Scientist: Which surface of the target does the binder cover?

Colleague: A largely hydrophobic patch formed by the C-terminal segment and neighbouring helices of an ECF-subfamily RNA polymerase sigma-70 factor from Chitinophagaceae. Every structure and binding effect here is computed rather than measured.

Scientist: The target sequence is MSIDQTYTDKALLQQIADGDEQAFAQLYRHYVPRLEPFIRSITKNESLVTEVIQETFTRLWISREKLTDVEFPQTYIYRTASYVTFHYLRRQTKGQQIIAQLEQTAPGSQNEIQELLTLRDLEKTIQEAIGRLTPAQQKIFRMSRVDGLKIPEIAAQLNISPNTVKNTLVASLKSIRESAEKAGFTISILLCWIFL

The starting design, a helical minibinder, is SLMGKMYRGELTDEDREELRRRIARKYGDRAGDLFYDVVSAENLDDELDAAADFVDYLDEQGLASRSNLDLARRFIEIFRRYF

Backbone model:
Amino acid sequence: MSIDQTYTDKALLQQIADGDEQAFAQLYRHYVPRLEPFIRSITKNESLVTEVIQETFTRLWISREKLTDVEFPQTYIYRTASYVTFHYLRRQTKGQQIIAQLEQTAPGSQNEIQELLTLRDLEKTIQEAIGRLTPAQQKIFRMSRVDGLKIPEIAAQLNISPNTVKNTLVASLKSIRESAEKAGFTISILLCWIFL
Amino acid sequence: SLMGKMYRGELTDEDREELRRRIARKYGDRAGDLFYDVVSAENLDDELDAAADFVDYLDEQGLASRSNLDLARRFIEIFRRYF
């Protein structure tokens, strides 16, 4: 997803939060074709796809004032759709029942799609945050956290003091963490998604 | 909602207790207490240590799927590496 699409979606979410029905229709038209294959792959049931999409966008509209706080619109919209998808799937499974009860324990395939989207979005959020660091910060961060080098090794290779490496790394980690938290990636949120 | 409050960093002590209760209903009282440590941690290192303890407990007791345990551990690893 390009940065231009994120800006466009943020502008739409702000307009929607203000009650703009045309902005909402634009968001709907953009996301429905993207959500349909995602939901279809989980539910394998075309009538559920329609219901999940309708409820997803109903929830987005009803709670629209919260959309001003959304840092990553695509992540938020897919999470809403995922929540609705699994809610409907559980209800359908129980509602169709006695025989299908033996098959209820296959939630792994639904979880795997949610896993892949969440991991991809977290990694993208981290890479975008790294991209906003200064070139010096990026280099020190990658040497420490990707290449596994210790502070003295980085200092020696870059011919700078270990204190400079430490302070640069601390600032870089703080910046990356703040970006992820604004996007909704805290460990407690992720554990709630997995286990609740 | 509790998830909305978590996203905004607005959990109260009552909200944390409700999260503990929800986990406890699903995985038992010890799991609930361990999860409470996650949502009550005052810094990232303590939060990640509590998260690891929670996931390890569920694994040791056979209370969660391999897929969920692996995913949770991958998130903890990513947080330790990048944060």
């Amino acid at each position: 997803m390009s940065i231009d699409q994120t800006y466009t979606d943020k502008a739409l979410l702000q307009q929607i939060a203000d009650g703009d029905e045309q902005a909402f229709a634009q968001l709907y038209r953009h996301y429905v074709p993207r959500l349909e294959p995602f939901i279809r792959s989980i539910t394998k049931n075309e009538s559920l796809v329609t219901e999940v999409i309708q409820e997803t966008f109903t929830r987005l509209w009803i709670s629209r004032e919260k959309l001003t706080d959304v840092e990553f619109p695509q992540t938020y919209i897919y999470r809403t759709a995922s929540y609705v998808t699994f809610h409907y799937l559980r209800r359908q499974t129980k509602g169709q029942q006695i025989i299908a009860q033996l098959e209820q324990t296959a939630p792994g395939s639904q979880n795997e799609i949610q896993e892949l989207l969440t991991l991809r979005d977290l990694e993208k959020t981290i890479q975008e945050a790294i991209g906003r660091l200064t070139p010096a910060q990026q280099k020190i961060f990658r040497m420490s956290r990707v290449d596994g080098l210790k502070i003295p090794e980085i200092a020696a290779q870059l011919n700078i003091s270990p204190n400079t490496v430490k302070n640069t790394l601390v600032a870089s980690l703080k910046s990356i963490r703040e970006s992820a938290e604004k996007a909704g990636f805290t460990i407690s949120i992720l554990l709630c998604w997995i286990f609740l | 909602s509790l998830m909305g409050k978590m996203y905004r960093g607005e959990l109260t002590d009552e909200d944390r207790e409700e999260l503990r209760r929800r986990i406890a209903r699903k995985y038992g009282d010890r799991a609930g207490d361990l999860f409470y440590d996650v949502v009550s941690a005052e810094n990232l290192d303590d939060e990640l240590d509590a998260a690891a303890d929670f996931v390890d407990y569920l694994d040791e007791q056979g209370l969660a799927s391999r897929s969920n345990l692996d995913l949770a551990r991958r998130f903890i690893e990513i947080f330790r590496r990048y944060f």

Each trial is compared with the best design so far, the parent. What do the binder edits Y27->H and V39->M do?

Colleague: They are predicted to improve binding and carry forward. In helix 2, histidine keeps tyrosine's hydrogen bond to the backbone of target F195 but gives up the packing. Position 39 only grazes target S188 either way, so the contacts leave the gain unexplained.

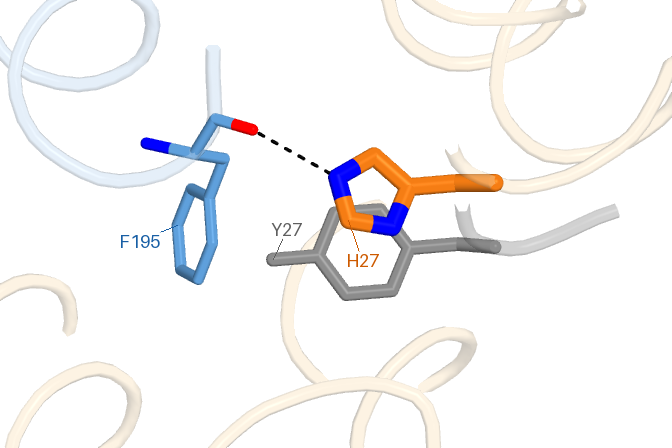
Y27->H beside target F195, with the old side chain gray, the new one orange and target residues blue. The close-ups each come from a single predicted structure, whose polar contacts are dashed; some don't hold up in repeat predictions, and the text doesn't count them.

Scientist: And M6->L with Y7->Q, in helix 1?

Colleague: Predicted binding is essentially unchanged, so the parent stays. Leucine holds target S188 and I189 but loses C192, while position 7 trades target G184 for I189. This helix seems to tolerate some rearrangement.

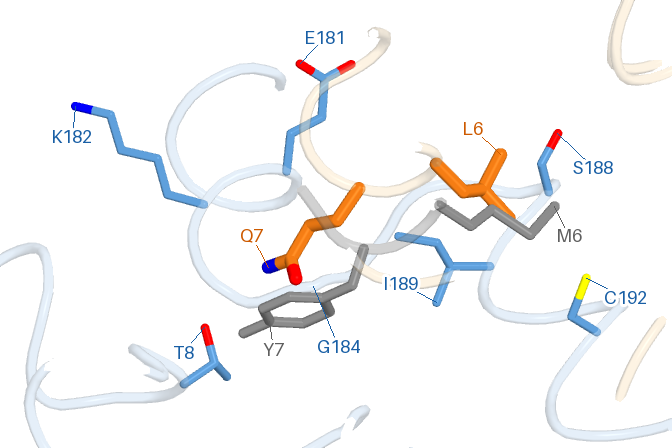
M6->L and Y7->Q near target G184, S188, I189 and C192.

Scientist: What about E47->A and L69->K?

Colleague: Neither a gain nor a loss is predicted. In helix 4, alanine barely reaches target I187, which glutamate packs against. In helix 5, lysine lies against target F195 as leucine does, plausibly using its hydrocarbon stem.

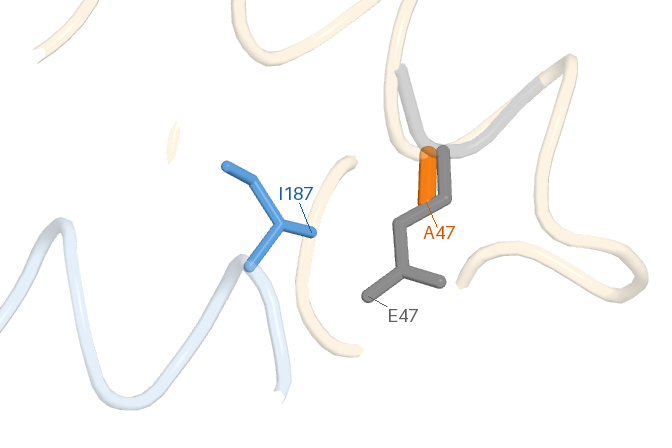
E47->A beside target I187, with the old binder laid onto the new pose.

Scientist: Suppose we combine L44->A, E47->D and L71->A.

Colleague: That is predicted to impair binding severely. In helix 4, A44 now packs against target R177 and D47 forms a salt bridge with it. But shortening L71 in helix 5 abandons target L119 and I194, leaving only E115. Lost hydrophobic cover is a likely cost, though no edit is isolated.

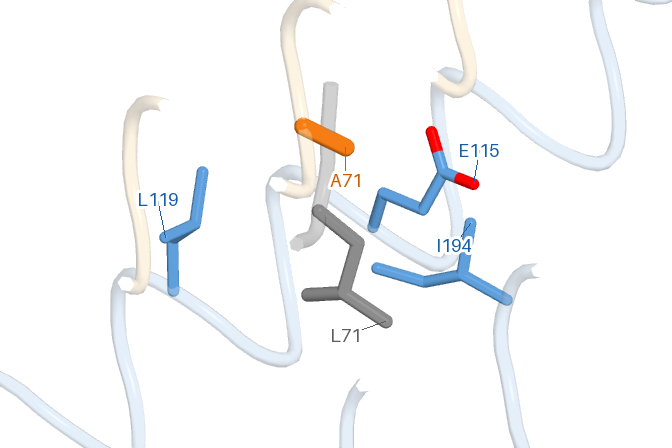
L71->A near target E115, L119 and I194.

Scientist: How does L44->Q fare with F54->L?

Colleague: Predicted binding holds level. Glutamine gains a hydrogen bond to target R177. Further along helix 4, leucine loses phenylalanine's packing on target F195 and hardly meets L191. The effects may cancel, or both may be small.

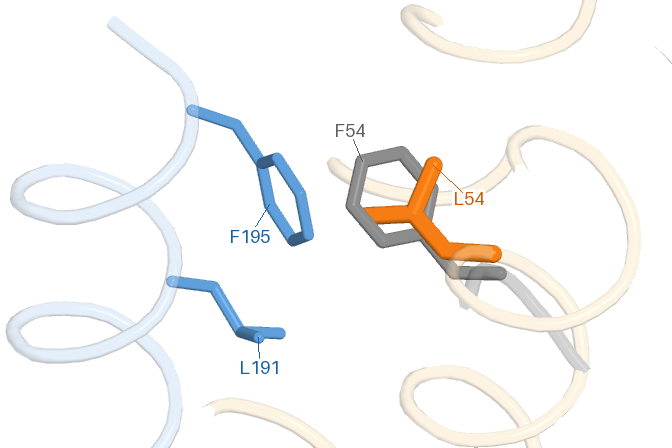
F54->L near target L191 and F195.

Scientist: What comes of R66->E and L71->F, in helix 5?

Colleague: The pair is predicted to improve binding and joins the parent. Position 66 has no stable target contact either way. Phenylalanine keeps leucine's partners, target E115, L119 and I194, and adds T118 and L190. The ring probably fills this space better, although the charge reversal could also contribute.

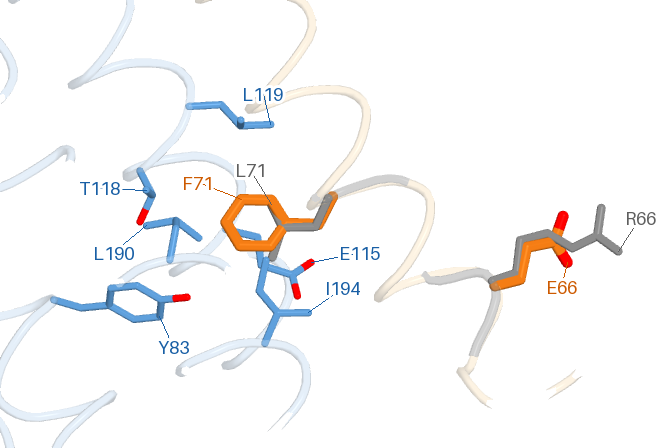
R66->E and L71->F with target Y83, E115, T118, L119, L190 and I194, the old binder laid onto the new pose.

Scientist: Now Y7->F, L44->E and L58->M?

Colleague: These are predicted to impair binding. Without its hydroxyl, position 7 loses the hydrogen bond it makes to target S82 in this parent. E44 gains a salt bridge with target R177, and M58 still meets target F195. Binder R22 and K26 also lose contacts at the target's tail, so the cause is unclear.

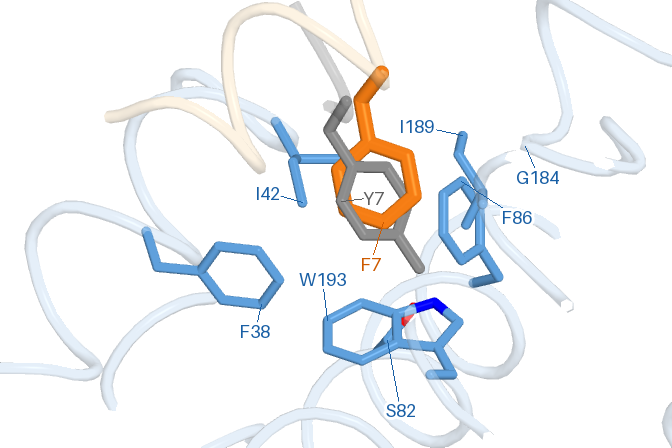
Y7->F among target F38, I42, S82, F86, I189 and W193.

Scientist: What happens with F54->W, F79->L and R80->G?

Colleague: They are predicted to impair binding greatly, and the model finds no reliable placement for the binder. In the parent, F54 packs on target L191 and F195, F79 on target L122, F185 and I187, and R80 makes no lasting contact. Tryptophan might crowd its site, leucine underfill its own, and glycine loosen helix 5, but these are guesses.

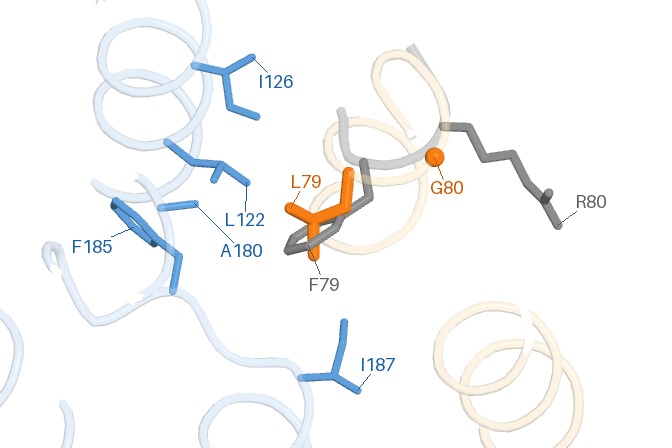
F79->L and R80->G near target L122, I126, A180, F185 and I187.

Scientist: And F54->T together with F75->L?

Colleague: This pair is predicted to impair binding. Threonine loses steady contact with the target. In helix 5, L75 keeps target L119 and L190 but lets go of L122, F185 and I187. Both smaller side chains presumably leave hydrophobic surface uncovered.

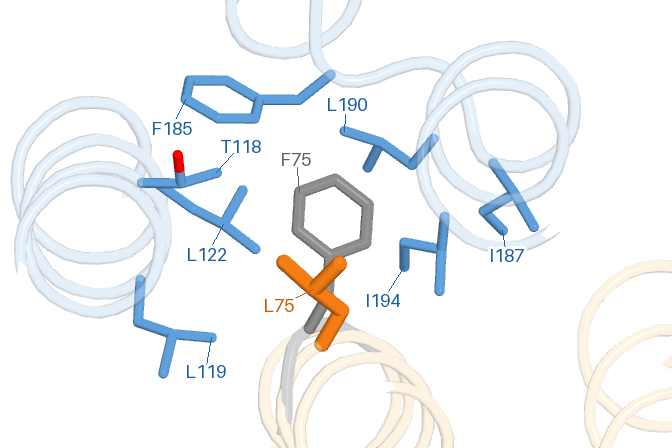
F75->L among target L119, L122, F185, I187 and L190.

Scientist: What about R22->F with L44->Q?

Colleague: Together they are predicted to impair binding. Q44 again hydrogen-bonds to target R177. In helix 2, position 22 leaves target L196 for M1, and binder K26 loses its hydrogen bonds to the tail's backbone. Since L44->Q appears in an earlier neutral trial, R22->F is the likelier cause, though not proven.

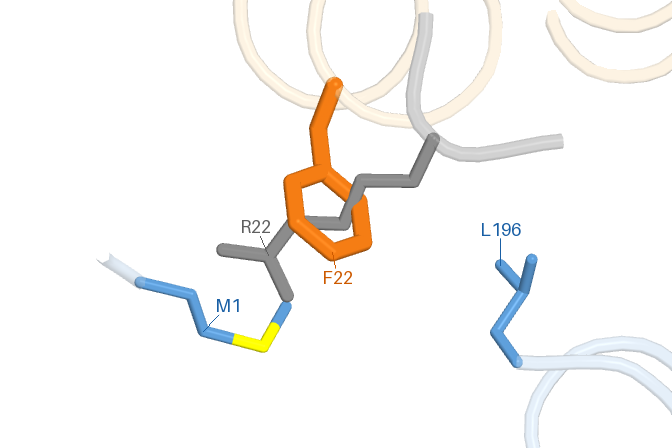
R22->F near target M1 and L196.

Scientist: How about M6->L and K26->R?

Colleague: The prediction shows no real difference. Leucine preserves methionine's packing on target S188, I189 and C192. Arginine, positive like lysine, keeps target F72 and L196, including the backbone hydrogen bond to L196, but drops the one to F195.

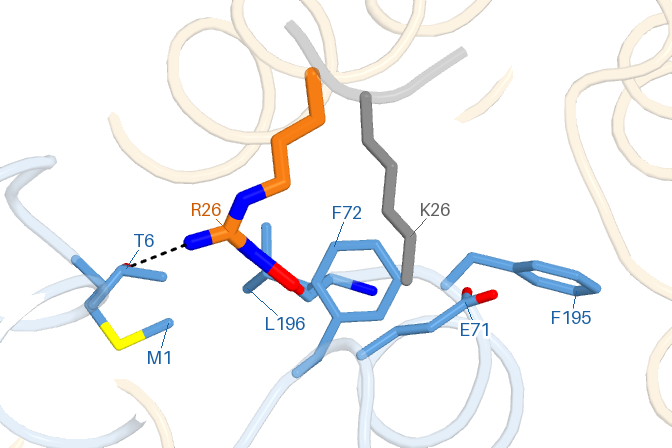
K26->R near target F72, F195 and L196.

Scientist: Take F35->W, L58->I and F75->Q.

Colleague: That set is predicted to impair binding sharply. In helix 3, W35 keeps target S188, L191 and C192 and adds L196, while I58 stays on target F195. Q75 loses target L122, F185 and I187. A polar amide probably suits that greasy site poorly, though the other edits may share the blame.

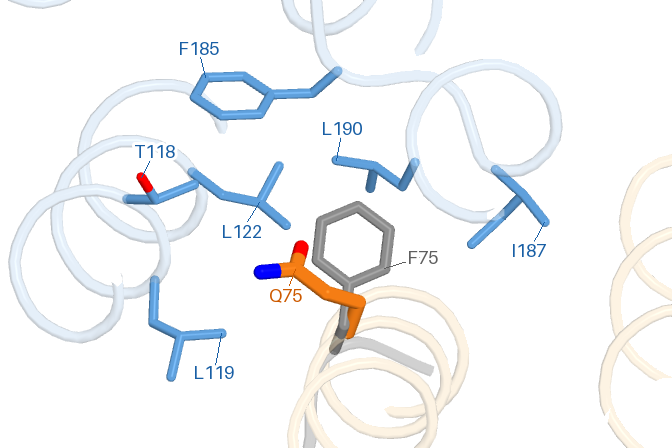
F75->Q among target L119, L122, F185, I187 and L190.

Scientist: What of N68->D, F75->Y and F83->M?

Colleague: The trio is predicted to improve binding and carries forward. Y75 exchanges target F185 and I187 for T118 and I194, and hydrogen-bonds to E115, including its backbone. Tyrosine plausibly works by keeping a ring among hydrophobic residues while giving its hydroxyl a partner. At the binder's end, M83 keeps target I176 and R177, loses L173 and gains I126 and A180. D68 stays on target I194 and F195. The credit cannot be divided.

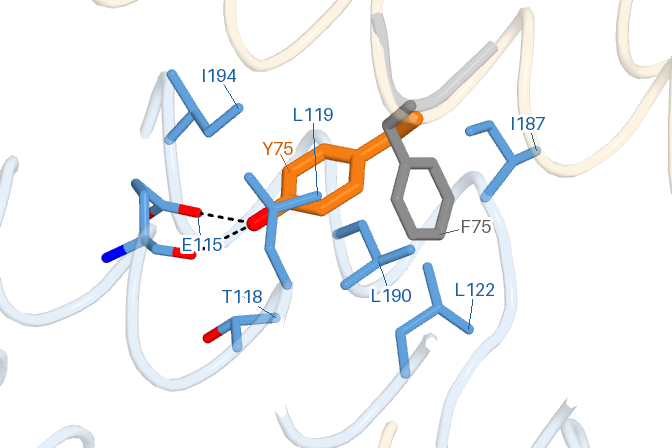
F75->Y among target E115, T118, L119, L122, L190 and I194, with the old binder laid onto the new pose.

Scientist: And F35->L, M39->H and A51->M?

Colleague: They are predicted to impair binding heavily. L35 retains target L191 but loses S188 and C192. H39 now meets target L191, and M51 packs on target I187, L190 and L191, where alanine has little contact. The binder shifts, and its helix 1 loses target I189, C192 and W193. Added bulk at 51 may push it out of position.

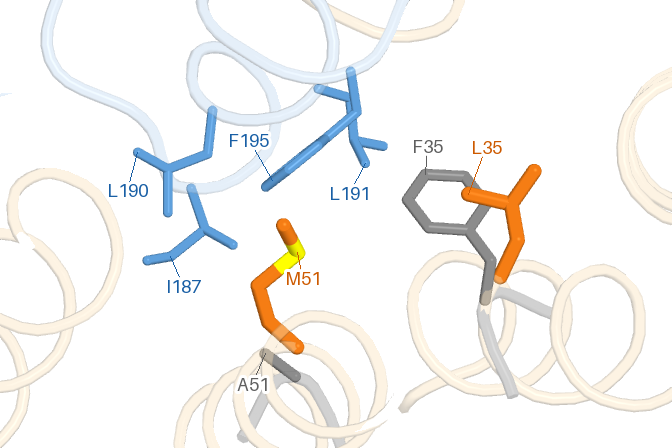
F35->L and A51->M near target I187, L190, L191 and F195, with the old binder laid onto the new pose.

Scientist: What do E47->Q and R81->Q do?

Colleague: Predicted binding stays about where it is. Q47 keeps target I187 and adds a hydrogen bond to S188. Position 81 still bonds to target R145 through its backbone, which needs no particular side chain, and adds a bond to that residue's backbone. The extra bonds bring no evident benefit.

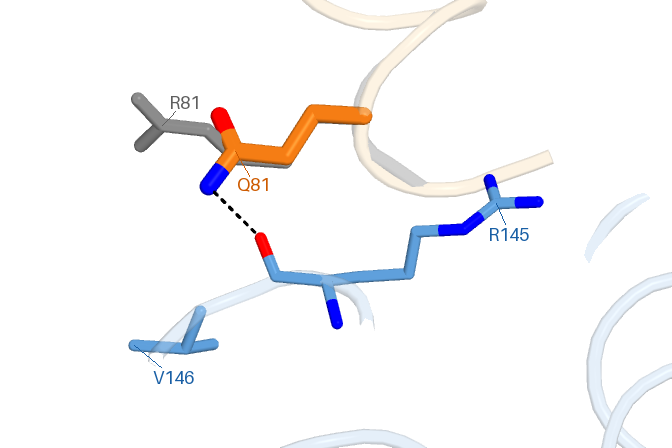
R81->Q near target R145 and V146, with the old binder laid onto the new pose.

Scientist: And F54->V with A72->E?

Colleague: These are predicted to impair binding substantially. Valine still touches target F195, but position 72 leaves it for target L191 and a salt bridge with target R79, and the binder shifts. A long, charged side chain probably fits badly where alanine tucks against a ring, though the smaller V54 may matter too.

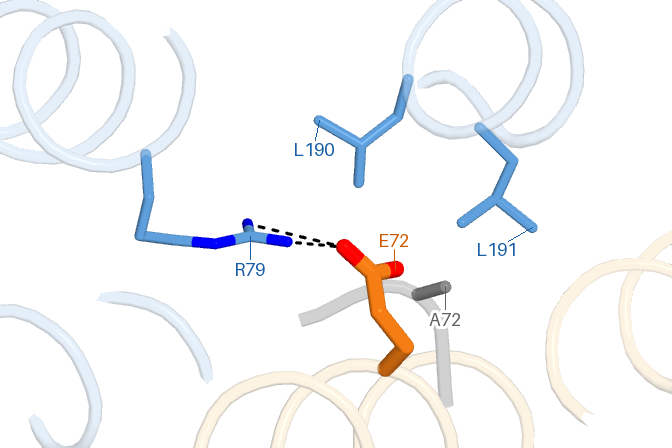
A72->E near target R79, L190 and L191, with the old binder laid onto the new pose.

Scientist: Which design comes out best overall?

Colleague: The one carrying Y27->H, V39->M, R66->E, N68->D, L71->F, F75->Y and F83->M. It is predicted to bind far better than the start, with a confidently modelled interface. Its sequence is SLMGKMYRGELTDEDREELRRRIARKHGDRAGDLFYDVMSAENLDDELDAAADFVDYLDEQGLASESDLDFARRYIEIFRRYM

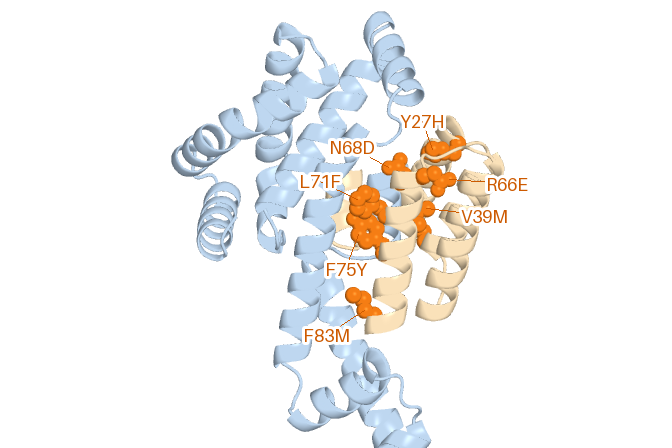
The whole final complex, with the target pale blue, the binder pale orange and side chains that differ from the start as orange spheres.

Scientist: So what does this target want from a binder?

Colleague: The predictions favor aromatic residues along binder helix 5: F71 against target L119, Y75 between target L122 and I194 with its hydroxyl toward E115, and F79 against target F185 and I187. Binder Y82 and M83 extend the cover to target I126. Around the target's tail, they favor keeping binder F35, a sizeable hydrophobic residue at 54, alanines at 51 and 72, and helix 2 side chains that hydrogen-bond to the backbone. Binder positions 6, 47, 69 and 81 appear tolerant.

Because the edits come in groups, these preferences are inferences. The predictions argue against shrinking the helix 5 aromatics, crowding the alanine sites, or giving up hydrophobic packing in exchange for a salt bridge.